# Side-chain changes in a minibinder against a halobacterial MarR regulator

A tryptophan on a helix near the amino terminus marks the binding site of the target, a MarR family transcriptional regulator from Halobacteria. Around it lie valines and leucines, interspersed with arginines and glutamates. However plausible they seem, the structures and binding effects described here are computed, not measured.

Target sequence: MCRERNREPAWVAAVRLALLRGRVDVESVLAEANLGADHERTVEDVLRAMADRDLLERADGSDRYHPGPVLLESAPEPAARLNVSDGGVHRWGSHS

Starting minibinder, 81 residues: RSSLDRMVHLLEEGVEMFAPTPEARRRGYRLIRRFRRAAARRLRRIAGESAPARYRILLNDFLRFLQSLGRFIQRAERAAQ

Predicted complex (target, then binder):
Amino acid sequence: MCRERNREPAWVAAVRLALLRGRVDVESVLAEANLGADHERTVEDVLRAMADRDLLERADGSDRYHPGPVLLESAPEPAARLNVSDGGVHRWGSHS
Amino acid sequence: RSSLDRMVHLLEEGVEMFAPTPEARRRGYRLIRRFRRAAARRLRRIAGESAPARYRILLNDFLRFLQSLGRFIQRAERAAQ
């Protein structure tokens, strides 16, 4: 029950983190979506599904994700360029 | 291919991943079309702004709509249970 609920908040949080920070992991999604640790499997499943659709790209040997090709093509050009040119800058599109 | 078209594609991916019924999927696409039209109107009004300013405005509109689309799908999921 709990794992099936809140898939959408997890997905929304993952997209926001990918676009704003350039990095996504389960713990950051839980925090961003205000979800407890009992949603860990739900978030894992969402991130895996996003990676299967090339929205995210999993880093080798880790549980971390970066924006994938589809998401990079979908993002505003300045933010995508920042994320690519600075080798993983953690403040994507957040300089007010 | 425009940034708006790419954002719309991302939103459509979300509807495909999570909409629980054909009706919810069709309604999700309708909401996305409405967002596309509204965002296109805004981009025309701000055509004189700098490129970074235009993208920041569009991104904020997109993230706000993304949250509202996610809430719609979540409610549709609960109703289908």

The binder meets the target with its first and third helices. Each variant changes one binder residue and is compared with the parent sequence, meaning the best design up to that point.

## Met7His

Met7His gives a binder likely on par with the parent sequence. On helix 1, the methionine only grazes target Ser74, whereas histidine rests against it. Binder Tyr55 meanwhile loses target Pro78, and the change is not kept.

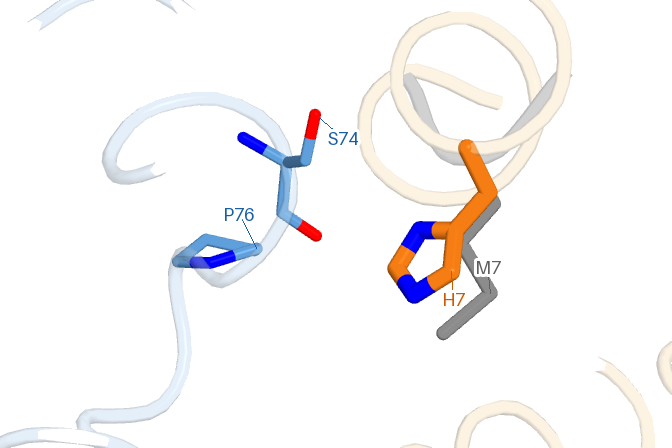
Met7His beside target Ser74 and Pro76, with the old side chain gray, the new one orange and target residues blue. In every panel, a dashed line is a polar contact in that particular model; the text follows the consensus of the predictions, so the two can differ.

## Arg56Leu

For Arg56Leu, the predicted effect on binding is neutral. Neither side chain at this helix 3 position keeps a steady contact with the target, which probably explains why removing the charge matters so little. Arg56 stays.

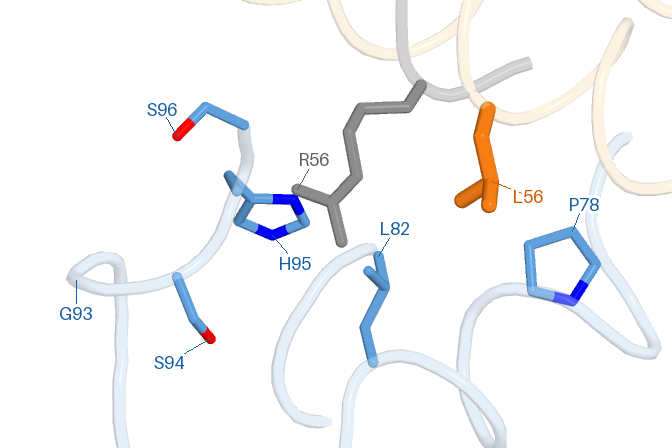
Arg56Leu with target Pro78, Leu82 and His95.

## Arg6His

With Arg6His, the complex is expected to hold as before. Histidine reproduces the contacts of this helix 1 arginine, lying against target Glu73 and Ser74 and hydrogen bonding to the Glu73 backbone. These interactions apparently do not require arginine, and the parent sequence stands.

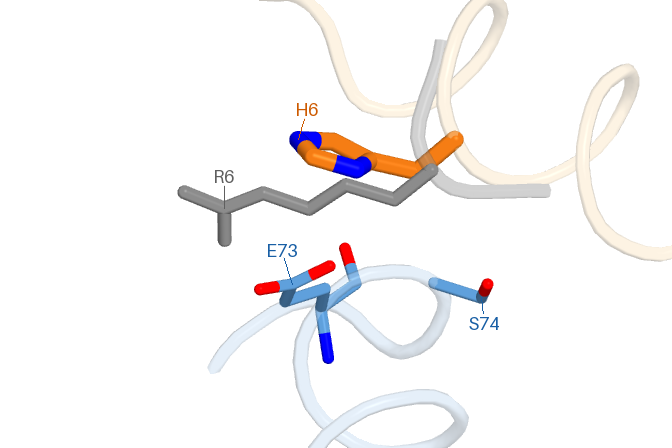
Arg6His with target Glu73 and Ser74.

## Glu77Arg

Binding after Glu77Arg is predicted to be stronger. The glutamate on helix 3 places a negative charge close to target Glu8, and arginine replaces that likely repulsion with a salt bridge. The binder also shifts, bringing its Leu59 against target Leu19, but the charge reversal is the simplest explanation for the gain. Arg77 is carried forward.

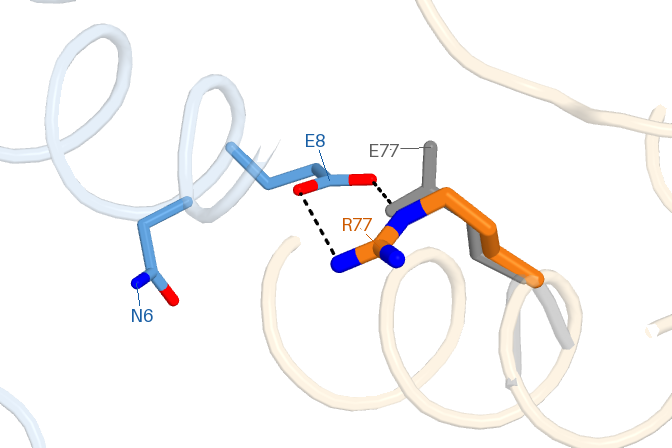
Glu77Arg with target Asn6 and Glu8, the old binder superimposed on the new pose.

## Leu11Ala

Leu11Ala likely leaves the binder level with the parent sequence. This helix 1 leucine only brushes target Trp11, and alanine has no lasting contact, so little seems to be given up. The binder moves and its Phe62 parts from target Val15. Leu11 is retained.

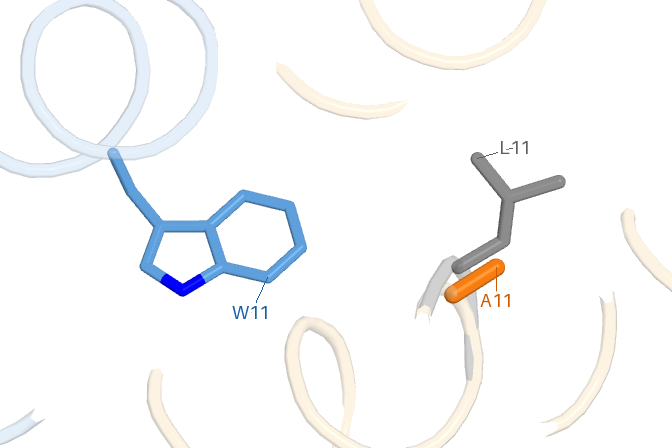
Binder change Leu11Ala beside target Trp11.

## Glu13Arg

The computed verdict on Glu13Arg is unfavorable. On helix 1, Glu13 forms a salt bridge with target Arg53, whereas arginine carries the same charge as that residue and finds no stable partner. The binder shifts and loses hydrophobic contacts with target Val15, Leu19 and Leu55, suggesting that the bridge also helps to position it. Glu13 stays.

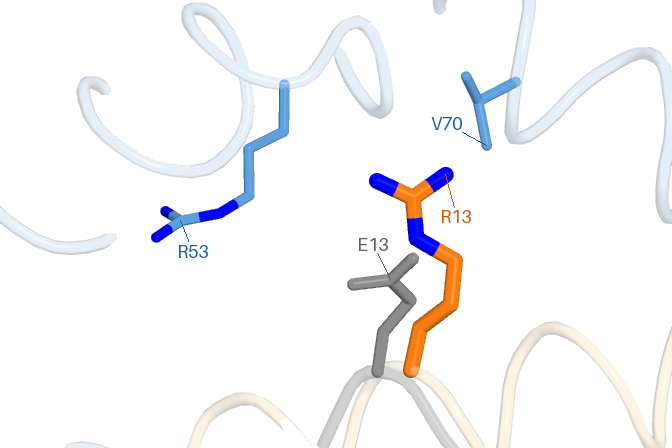
Glu13Arg with target Arg53 and Val70.

## Leu10Ile

Owing to Leu10Ile, the modelled complex strengthens greatly. Leucine at this helix 1 position lies against target Leu55, while isoleucine engages target Val15 and Leu71. Along the same helix, binder Glu13, Met17 and Phe18 gain contacts with target Leu55, Met50 and Val46, respectively, although Phe18 loses target Glu8 and binder Leu59 loses target Leu19.

The two side chains are isomers, so the benefit probably comes from shape: branching nearer the backbone may let the helix seat more closely. Ile10 joins Arg77 in the parent sequence.

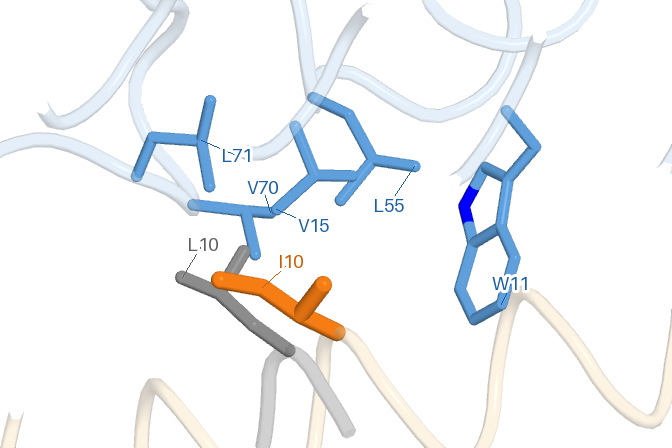
Leu10Ile among target Trp11, Val15, Leu55, Val70 and Leu71.

## Tyr55Arg

Predicted binding after Tyr55Arg is far weaker. The helix 3 tyrosine makes only glancing contact with target Glu73, yet the arginine variant cannot be placed reliably on the target. That contact does not explain so large a loss. Tyr55 is kept.

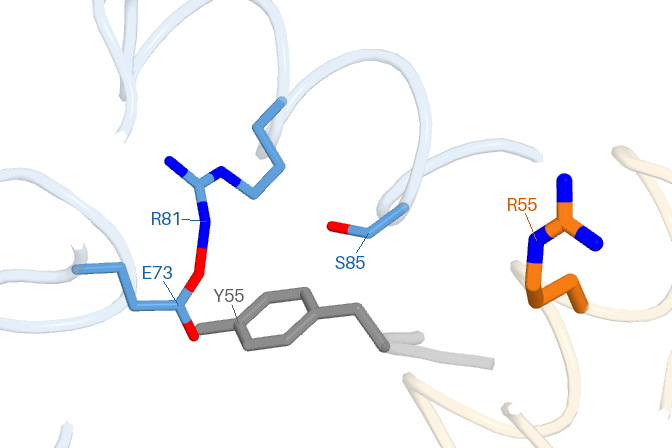
Tyr55Arg laid onto the earlier design's pose, with target Glu73, Arg81 and Ser85.

## Leu63Gly

Leu63Gly likely makes a much poorer binder than the parent sequence. From helix 3, leucine nestles against target Arg16 and Leu20, whereas glycine merely skims target Trp92 in a shifted complex. The lost nonpolar packing is a probable cause, and glycine may also destabilize the helix. New contacts elsewhere do not compensate, and Leu63 stays.

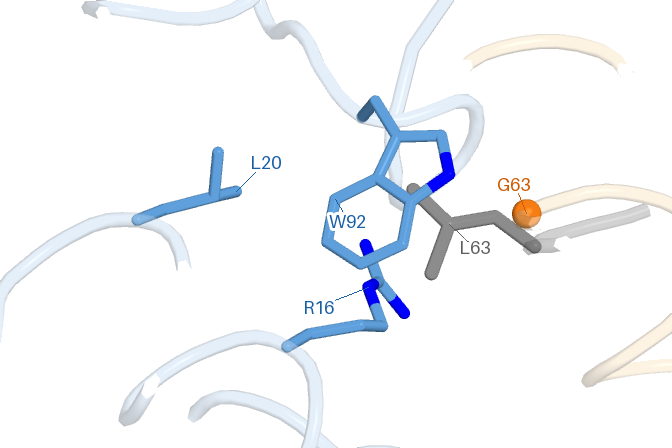
Leu63Gly with target Arg16, Leu20 and Trp92.

## Gly14Trp

For Gly14Trp, the prediction is strongly unfavorable. The glycine on helix 1 lies just within reach of target Trp11, and with tryptophan in its place no dependable binding arrangement emerges. There is plausibly no room for a bulky ring between the helix and the target. Gly14 is retained.

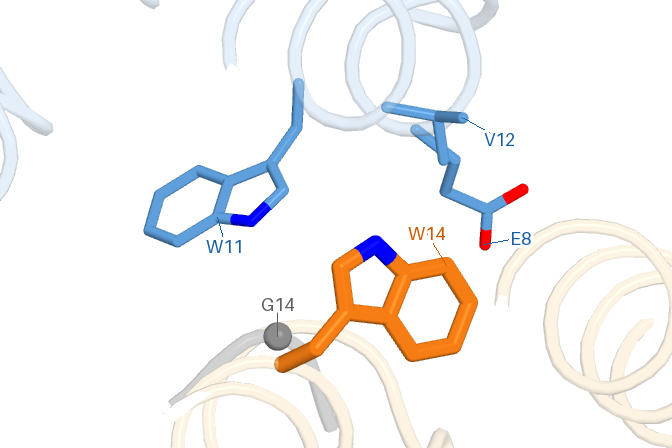
Gly14Trp with target Glu8, Trp11 and Val12.

## Gln74Trp

With Gln74Trp, the complex is predicted to remain about as stable as before. Both residues, on helix 3, hydrogen bond to target Asn6 and lean on target Glu8. Tryptophan also reaches target Trp92 and Gly93, while binder Phe18 loses target Val46. The wider reach brings no evident net benefit, so Gln74 stays.

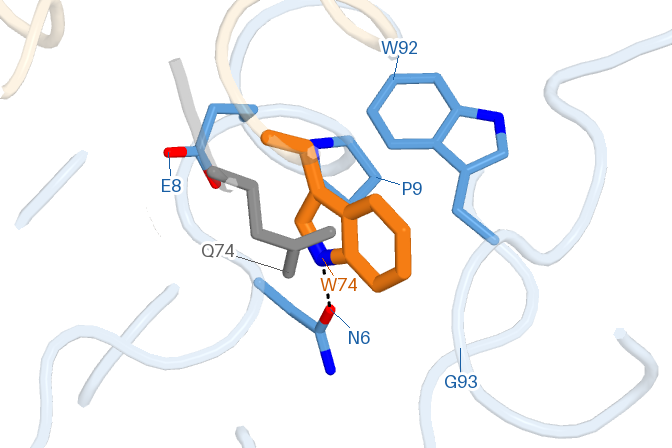
Gln74Trp with target Asn6, Glu8, Trp92 and Gly93.

## Arg6Lys

Computed binding after Arg6Lys is about the same. Arginine rests against target Glu73, whereas lysine turns to target Leu71 and hydrogen bonds to its backbone. One long, positive side chain seems to serve as well as the other, and the change is not adopted.

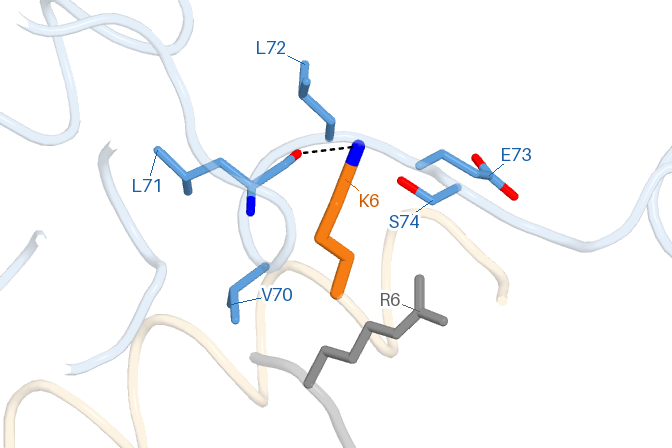
Arg6Lys with target Val70 through Ser74.

## Leu11Val

Leu11Val yields a binder that probably matches the parent sequence. Although the binder shifts, valine touches target Trp11 as lightly as leucine does. Together with the alanine variant, this suggests that smaller nonpolar residues are tolerated here without advantage. Leu11 remains.

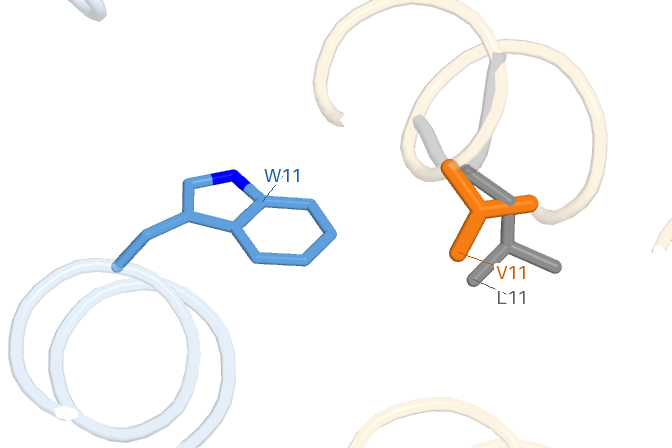
Binder change Leu11Val beside target Trp11, the old binder superimposed on the new pose.

## Ile10Trp

The predicted effect of Ile10Trp on binding is unfavorable. Tryptophan keeps isoleucine's contact with target Leu71, spreads to target Leu19, Leu55 and Ser74, and hydrogen bonds to the backbone of target Val70. It gives up target Val15, however, which leucine also fails to engage. A compact fit may therefore count for more than a broad footprint, and Ile10 stays.

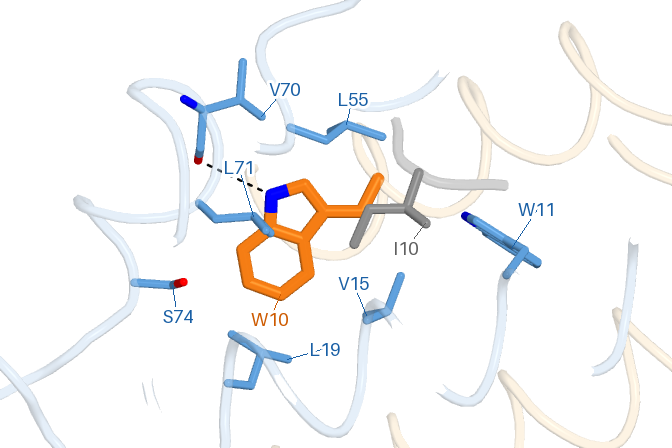
Ile10Trp among target Val15, Leu19, Leu55, Val70, Leu71 and Ser74.

## Leu11Arg

Owing to Leu11Arg, the complex is expected to weaken sharply. Leucine has only marginal contact with target Trp11, but the arginine variant has no trustworthy placement. Since alanine and valine are both tolerated, the difficulty is probably that of accommodating a long, charged side chain. The change is discarded.

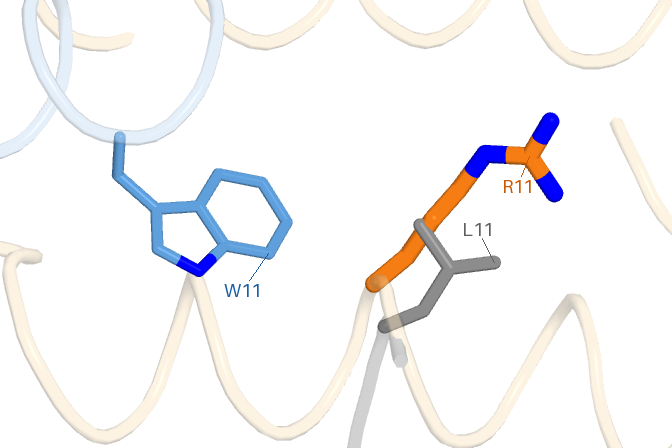
Binder change Leu11Arg beside target Trp11.

## Arg6Gly

Modelled binding after Arg6Gly is stronger. Arginine lies against target Glu73, while glycine only grazes target Val70, Glu73 and Ser74. The binder settles into a new position with added hydrogen bonds: its Ser3 to the backbone of target Ala75, its His9 to target Glu73, and its Tyr55 to the backbone of target Ser74.

Histidine and lysine, both sizeable, make little difference here, so removing the side chain may be what allows other residues to approach. Gly6 is carried forward.

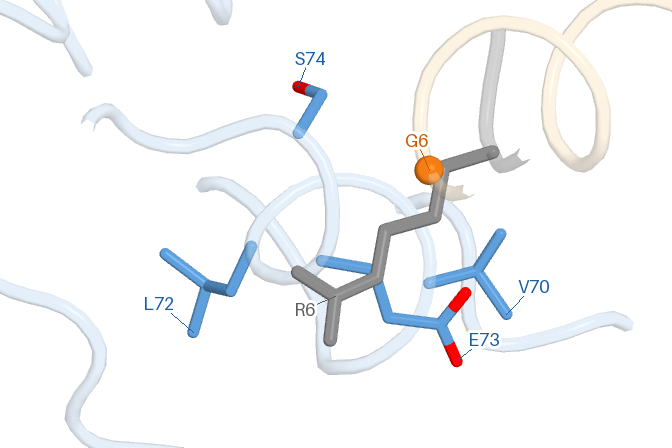
Arg6Gly with target Val70, Leu72, Glu73 and Ser74.

## Tyr55Arg

Tyr55Arg, now made alongside Gly6, likely gives a far poorer binder than the parent sequence. Here tyrosine hydrogen bonds to the backbone of target Ser74 and sits against target Pro76 and Val89, while the arginine variant has no reliable docked structure. Losing these contacts may contribute, but the same change fares as badly without them, which points to a broader need for the ring or an intolerance of positive charge. Tyr55 stays.

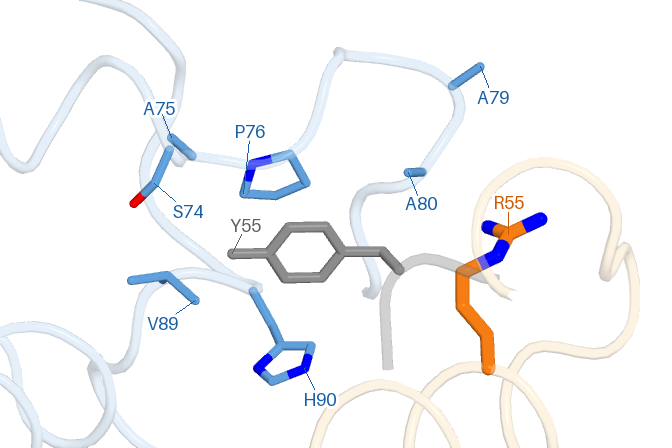
Tyr55Arg laid onto the earlier design's pose, with target Ser74, Pro76 and Val89.

## Arg6Gly + Leu10Ile + Glu77Arg

The best design of the series combines Arg6Gly + Leu10Ile + Glu77Arg. It is predicted to bind far better than the starting design, and its interface is modelled with confidence.

Final sequence: RSSLDGMVHILEEGVEMFAPTPEARRRGYRLIRRFRRAAARRLRRIAGESAPARYRILLNDFLRFLQSLGRFIQRARRAAQ

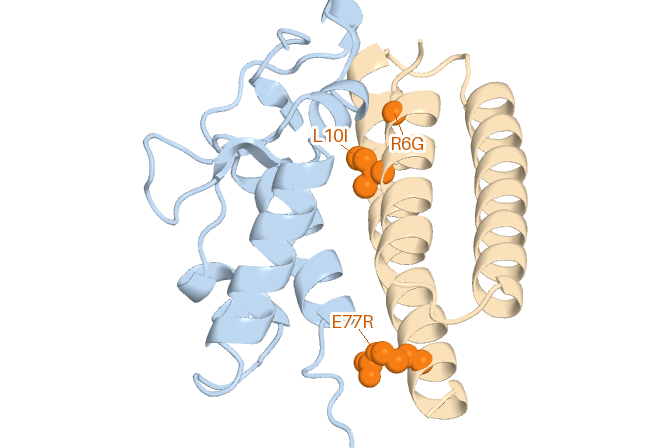
The whole final complex, with the target pale blue, the binder pale orange and side chains that differ from the start as orange spheres.

The predictions favor a closely fitted hydrophobic center. Binder position 10 does best with isoleucine, against target Val15, Leu55 and Leu71, and position 63 prefers leucine to glycine, against target Arg16 and Leu20. Binder Met17, Phe18, Phe62 and Leu66 complete this surface around target Trp11, Val15 and Met50, although no variant tests them. Complementary charges are also favored, with glutamate at binder position 13 facing target Arg53 and arginine at 77 facing target Glu8. Along target Glu73 to Pro76, the preferred binder residues are tyrosine at 55 and glycine at 6, which appears to leave room for hydrogen bonds.

The changes to avoid, on these predictions, are tryptophan at binder position 10 or 14, arginine at 11 or 55, glycine at 63, and a like charge opposite target Glu8 or Arg53.